# Side-chain swaps in a minibinder against an Actinoplanes DUF2267 protein

## The starting design

The starting design was a helical minibinder of 92 residues, modelled against a DUF2267 domain-containing protein from Actinoplanes.

Target sequence: MDIADLLAGVQRGARLPGHRESLRVVSGVTGALADVLPSRASELLTPHLPAEVRSRLHGRVRTETPATCRGFLDRITTILYVDEPDNAFLARVVLGQLNTALRVLSPAAFAHLVAPDLRPLLRSGRPAVARTPARSPLLTAQVRVPTVTPAPRTQVA

Starting binder sequence: MRRLSEEERRRRAEEEARREIEELARRVVGPEFERRLRELGAETVDDYLEVIFDLYVERAEREGLDPLDWLERLLRQLQIIMPRAYLYAGRR

Structure prediction before any mutation:
């Protein structure tokens, strides 16, 4: 994966001021993701991330966190020092760019390892094609995330 | 040196990826994969991946197996069979 394309997509999608902040946001969201995924799943994903993001993950201590939407967003708040609704917005932008750039070993591949309310975020940027016949538990999480107004706190660090 | 164009290489990689996913799916989830693709109108490699992931997890749940063990095996198999041009845009 090309770090420049990833960072440019995140910078544009989150309206960040530059490369350094985009890298901080990407690294913070991927760090929060590593905290909610089982470590074996993180080990499968990490090698496919850009080198600059990988080195940030290698230097951190994993904080085991419940794999729920609340747990994930609380980790983002702690790491990036942003509150709701900005933490969810940044997560959606970063995970969407990762899912666009990574095809097989991407955050979406691990959606069934997390609680149902977190799965729509892990699937950010993916069309809703493969719905199971058993129901669409994704409706609960999608209702929460997409109903955030189009003008959340637009100034995020 | 005469080579396929970038667009032609990408198109061939996507076609190959769909074939490899379909072959794998026949072995690990059976004929339900092809039926599910048709029902959902799945056309892209991303569609195929989402379907095989969903069916694979459904099978693990029915059989009472650890979904992480099964997902890890599926992901490693996909990493082996997928064309590199599809997996790692910008890395070769």
């Amino acid at each position: 994966m090309d770090i420049a394309d990833l960072l440019a997509g995140v910078q544009r999608g989150a309206r960040l001021p530059g490369h350094r902040e985009s890298l901080r946001v990407v690294s913070g969201v991927t760090g929060a993701l590593a905290d909610v995924l089982p470590s074996r799943a993180s080990e499968l994903l990490t090698p496919h991330l850009p080198a600059e993001v990988r080195s940030r993950l290698h230097g951190r201590v994993r904080t085991e966190t419940p794999a729920t939407c609340r747990g994930f967003l609380d980790r983002i708040t702690t790491i990036l020092y942003v509150d709701e609704p900005d933490n969810a917005f940044l997560a959606r932008v970063v995970l969407g760019q990762l899912n666009t750039a990574l095809r097989v070993l991407s955050p979406a591949a691990f959606a069934h390892l997390v609680a149902p309310d977190l799965r729509p975020l892990l699937r950010s940027g993916r069309p809703a094609v493969a719905r199971t016949p058993a129901r669409s538990p994704l409706l609960t999480a999608q209702v929460r995330v997409p109903t955030v107004t189009p003008a959340p706190r637009t100034q995020v660090a | 040196m005469r080579r396929l164009s970038e667009e032609e290489r990408r198109r061939r990689a996507e076609e190959e990826a769909r074939r490899e996913i379909e072959e794998l799916a026949r072995r690990v989830v059976g004929p339900e994969f092809e039926r599910r693709l048709r029902e959902l109108g799945a056309e892209t490699v991303d569609d195929y991946l989402e379907v095989i992931f969903d069916l694979y997890v459904e099978r693990a749940e029915r059989e009472g197996l650890d979904p992480l063990d099964w997902l890890e095996r599926l992901l490693r198999q996909l990493q082996i069979i997928m064309p590199r041009a599809y997996l790692y845009a910008g890395r070769r």

All structures and binding outcomes here were computed, not measured.

The binder sat on the target mainly through helices 3 and 4. Its L49, F53, L71, L75 and L78, with M82 in the following loop, covered a hydrophobic patch formed by target V104, L105, A109 and F110. Around this patch, binder D54 formed a salt bridge with target R123, while binder D69 and E72 paired with target R40.

Each design was made from the reference, meaning the best design so far, and compared with it. Swaps always refer to binder residues.

## L40E and L68S

With L40E and L68S, the binder was predicted to hold the target less firmly. L40, in helix 2, had rested on target V129 and A130, and L68, in helix 4, on target R40 and A41. The variant could not be placed reliably. Trading leucines for polar residues plausibly cost hydrophobic contact, but either swap could have been responsible, and neither was kept.

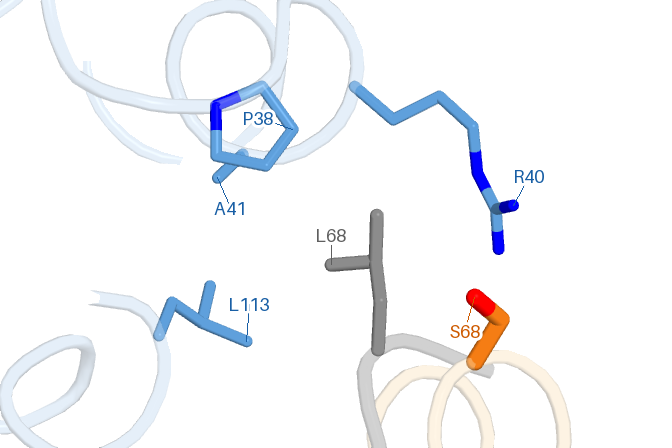
L68S laid onto the earlier pose near target P38, R40, A41 and L113, with the old side chain gray, the new one orange and target residues blue. These views use one predicted model apiece and draw its polar contacts as dashes; the text counts only contacts that most of the models share.

## D46T

After D46T, the reference remained the better predicted binder. D46, in helix 3, had only grazed target R103 and R126, and the variant had no dependable pose. A negative charge near these arginines may have helped even without close contact, and threonine lacks one.

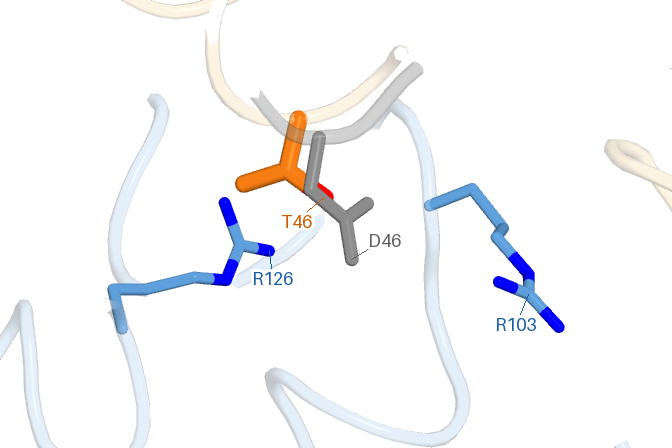
D46T beside target R103 and R126.

## L40Y and E72W

Relative to the reference, L40Y and E72W made a far poorer predicted binder and were dropped. Tyrosine added bulk where L40 had met target V129 and A130. Tryptophan replaced a helix 4 glutamate that had paired with target R40 and leaned on target L44. Crowding or lost charge could explain the result, but no trustworthy pose emerged to distinguish them.

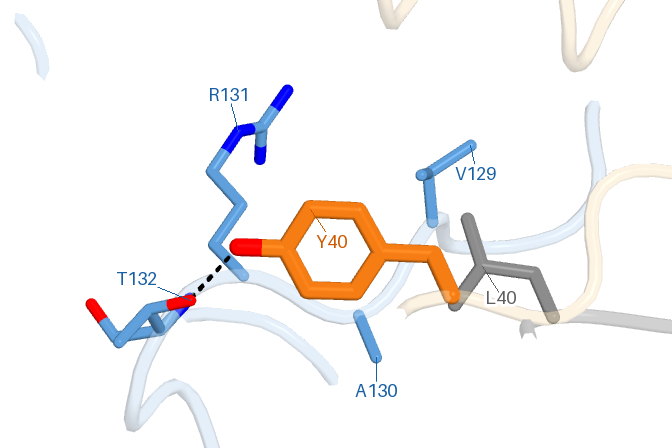
L40Y beside target V129, A130, R131 and T132.

## D54N and L87V

The D54N and L87V swaps compromised predicted affinity and were discarded. D54, in helix 3, had hydrogen-bonded to target H112 besides pairing with target R123, while L87, in helix 5, had touched target V104. The new placement was uncertain. Asparagine can hydrogen-bond but cannot form a salt bridge, which suggests one cause; valine's shorter reach is another.

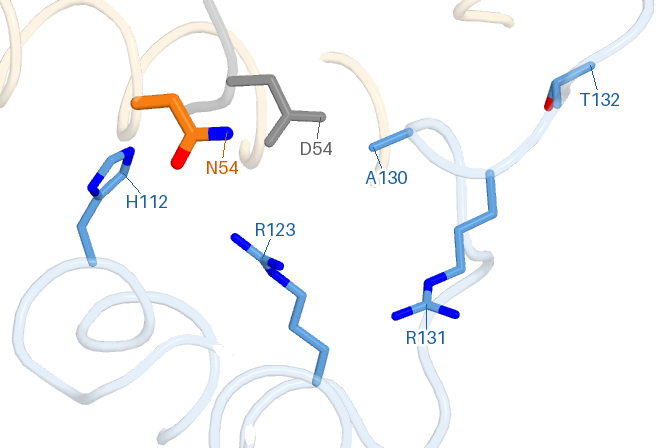
D54N with target H112, R123 and A130 to T132.

## R76M and Y88N

The modelled grip of the R76M and Y88N variant neither tightened nor loosened appreciably, so the reference stood. Position 76, in helix 4, made no consistent target contact before or after. In helix 5, N88 lost the tyrosine's contact with target H48, while elsewhere binder D54 gained packing against target H112. The tyrosine therefore seemed dispensable in this combination.

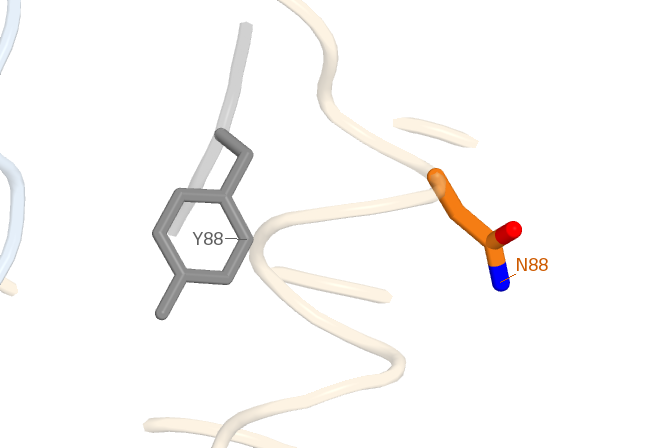
Y88N with the old binder laid onto the new pose and no target residue near enough to draw.

## R36F and L68T

With R36F and L68T, the binder was predicted to hold the target far less firmly, and both were rejected. R36, in helix 2, had no stable target partner, whereas L68 had lain against target R40 and A41. The variant's position was unresolved. Short, polar threonine may have replaced leucine poorly, though an effect of F36 could not be excluded.

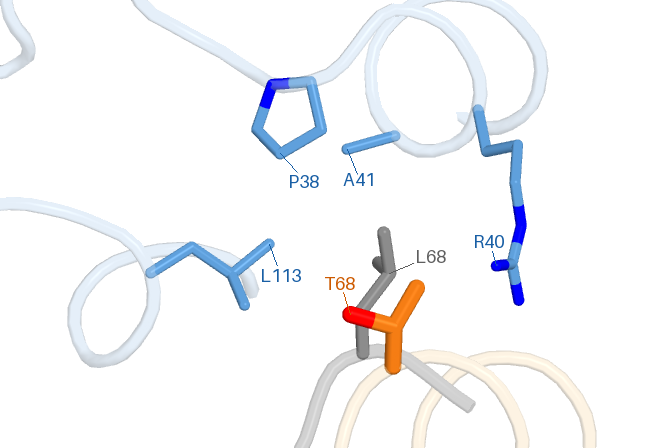
L68T laid onto the earlier pose near target P38, R40, A41 and L113.

## D69S

The D69S design roughly matched the reference as a predicted binder and was not adopted. Serine gave up the salt bridge from this helix 4 position to target R40 and found no lasting replacement. Binder E72, which also paired with that arginine in the reference, may have made the bridge redundant.

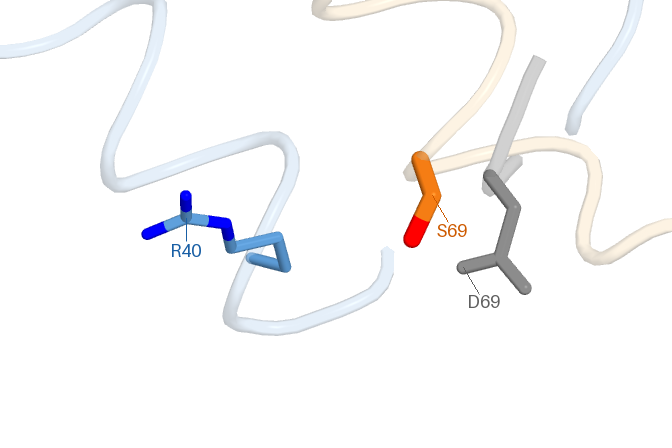
D69S beside target R40.

## D46E and F53L

Relative to the reference, D46E and F53L made a better predicted binder, which became the new reference. Both lay in helix 3. E46 settled against target R126, which aspartate had only brushed, probably because glutamate carries the same charge farther out. L53 retained the phenylalanine's contact with target A109, while binder L78 lost its contact with target V104. Neither swap was tested alone, so the gain belonged to the pair.

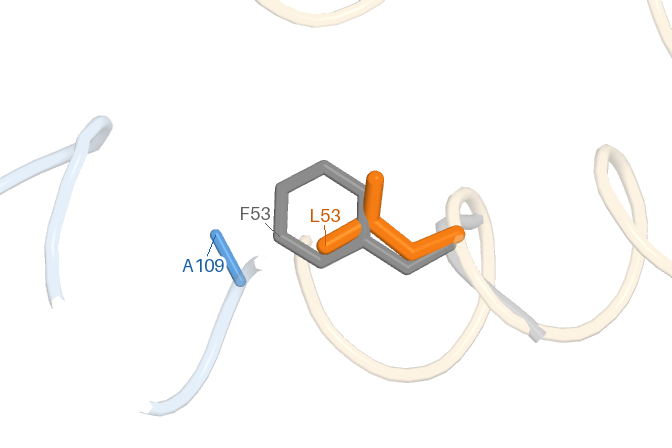
F53L beside target A109, with the old binder laid onto the new pose.

## E61H and L68F

The E61H and L68F swaps reduced computed affinity and were not kept. Position 61, in helix 3, had no regular target contact with either residue. L68 had nestled among target P38, R40 and L113; phenylalanine kept P38 and L113 but lost R40, and the binder shifted. The rigid ring may have fitted this site less well.

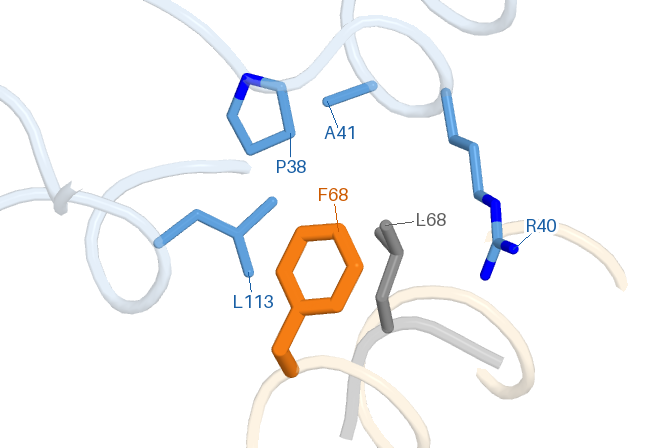
L68F among target P38, R40, A41 and L113.

## L68F and A89Y

The predicted grip of the L68F and A89Y variant loosened greatly, leaving the reference unchanged. Besides replacing the leucine against target P38, R40 and L113, this design enlarged loop residue A89, which had made a backbone hydrogen bond with target R103. No reliable pose resulted. Tyrosine might have disturbed the loop, but its share of the loss was not isolated.

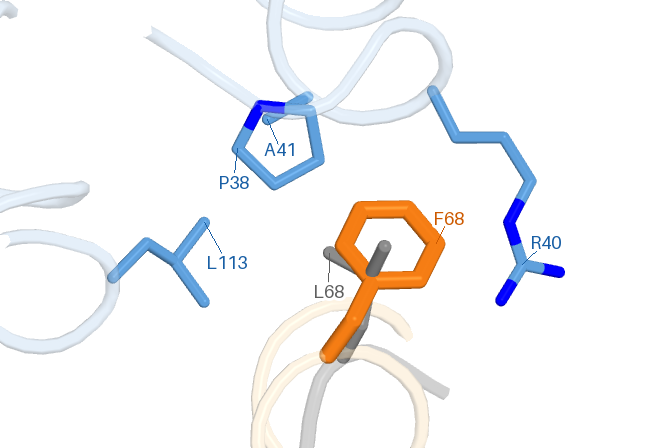
L68F with target P38, R40, A41 and L113 around it.

## D66I

With D66I, the binder was expected to hold the target far less firmly, and the swap was dropped. This loop aspartate had no persistent target contact, and the variant could not be positioned with confidence, so contacts did not explain the loss. Aspartates often stabilize turns and helix starts, making a structural role possible.

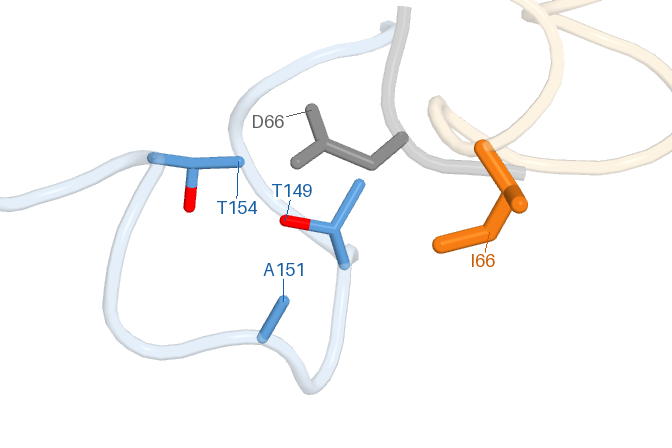
D66I laid onto the earlier pose, with target T149, A151 and T154.

## L71V and Q79L

With L71V and Q79L in place, the reference was outperformed as a predicted binder, and both helix 4 swaps were carried forward. V71 preserved the leucine's contact with target L113. Q79 had merely skimmed target H48, V104 and L105, whereas L79 pressed against V104 and L105. Binder L49 also regained contact with target V104. Leucine plausibly suited this nonpolar patch better than an amide, although V71 may have contributed.

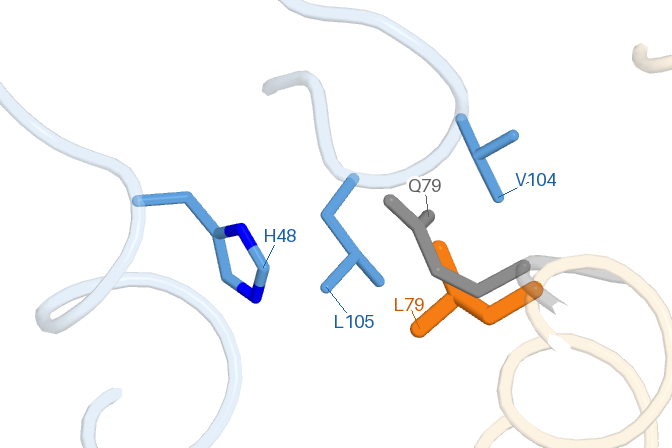
Q79L beside target H48, V104 and L105.

## L53Q

Relative to the reference, L53Q made a far poorer predicted binder and was rejected. Leucine had rested on target A109. Glutamine hydrogen-bonded to that residue's backbone and touched target H112, while target V104 lost binder L49 and gained binder L87. The new hydrogen bond probably failed to repay the cost of taking an amide out of water, at a site that had accepted phenylalanine and leucine.

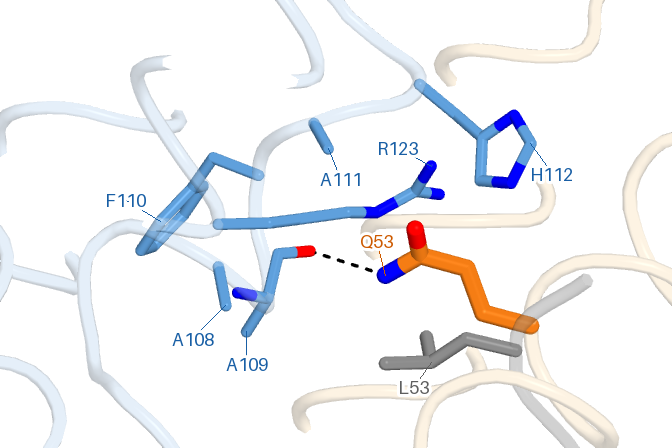
L53Q with target A108 to H112 and R123.

## L75D

The L75D swap severely compromised predicted affinity and was discarded. From helix 4, L75 had reached target L44, L105, A109 and F110, at the heart of the hydrophobic patch. The variant had no credible placement, most likely because burying a charge among nonpolar side chains is costly.

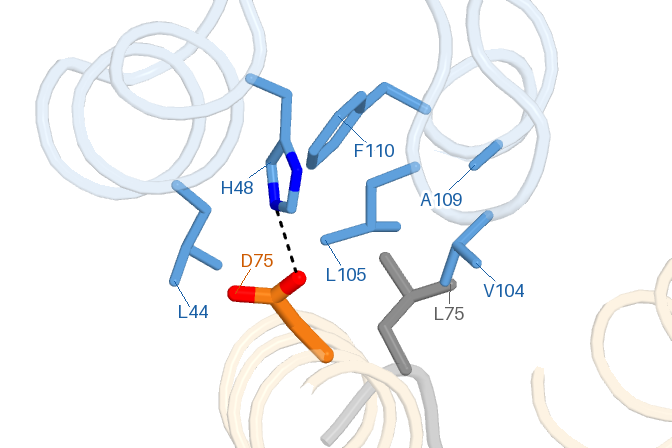
L75D among target L44, H48, V104, L105, A109 and F110.

## V57A

The modelled grip of the V57A variant tightened, and it became the reference. Alanine kept the valine's contact from helix 3 to target H112, and binder W70 now met that histidine too. The smaller side chain may have made room for the two rings to approach.

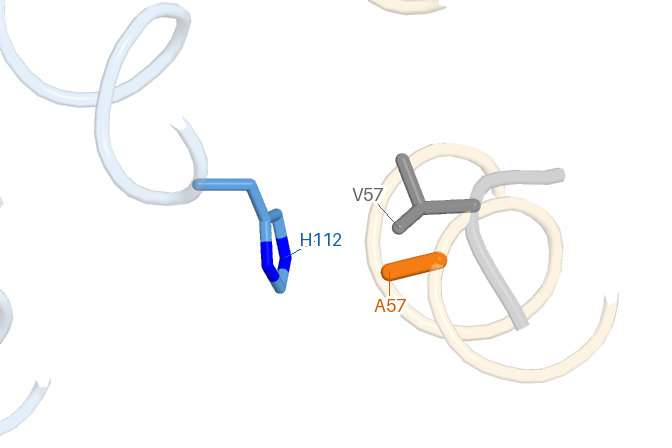
V57A beside target H112.

## M82I

With M82I, the binder was predicted to hold the target far less firmly, so methionine stayed. It had lain against target V104 from the loop after helix 4, and isoleucine scarcely reached that residue. New contacts of binder E72 with target L44 and binder L87 with target V104 did not compensate. Both side chains are hydrophobic, so length and flexibility probably made the difference.

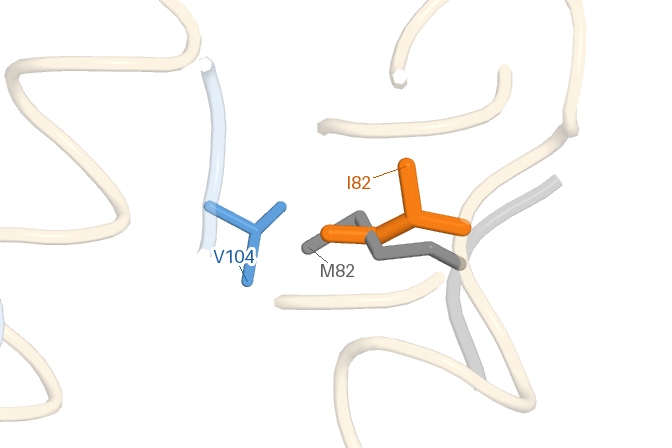
M82I beside target V104.

## The resulting design

The best design carried D46E, F53L, V57A, L71V and Q79L. It was predicted to bind far better than the start, with a confidently modelled interface.

Final binder sequence: MRRLSEEERRRRAEEEARREIEELARRVVGPEFERRLRELGAETVEDYLEVILDLYAERAEREGLDPLDWVERLLRQLLIIMPRAYLYAGRR

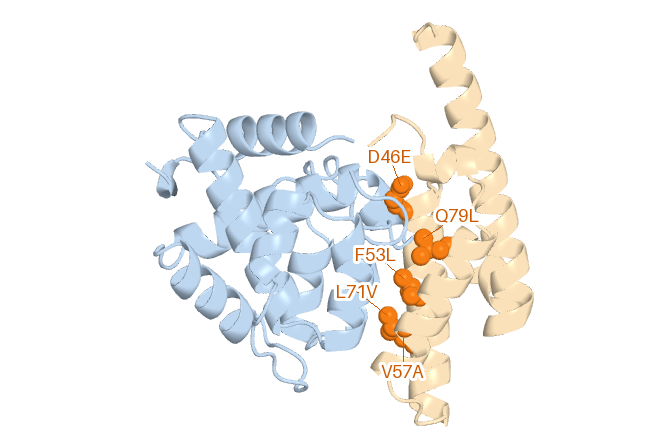
The final complex, with the target pale blue, the binder pale orange and side chains that differ from the start as orange spheres.

## What this target wants from a binder

The predictions favored nonpolar cover for target V104, L105, A109 and F110: leucine at binder positions 53 and 75, flexible methionine at 82, and leucine at 79, tested together with valine at 71. Beside target H112, they preferred a small alanine at binder position 57.

Around this core, they favored acidic binder residues facing target arginines. In the final model, E46 paired with target R103, E50 with target R123 and R126, D54 with target R123, and E72 with target R40. Binder E50 was never varied, and the bridge from D69 appeared optional.

The predictions disfavored glutamine at binder position 53, aspartate at 75, threonine at 46, and isoleucine at 66 or 82. Every design replacing binder L40 or L68 also fared worse, although always alongside another swap, so keeping those leucines was the cautious choice.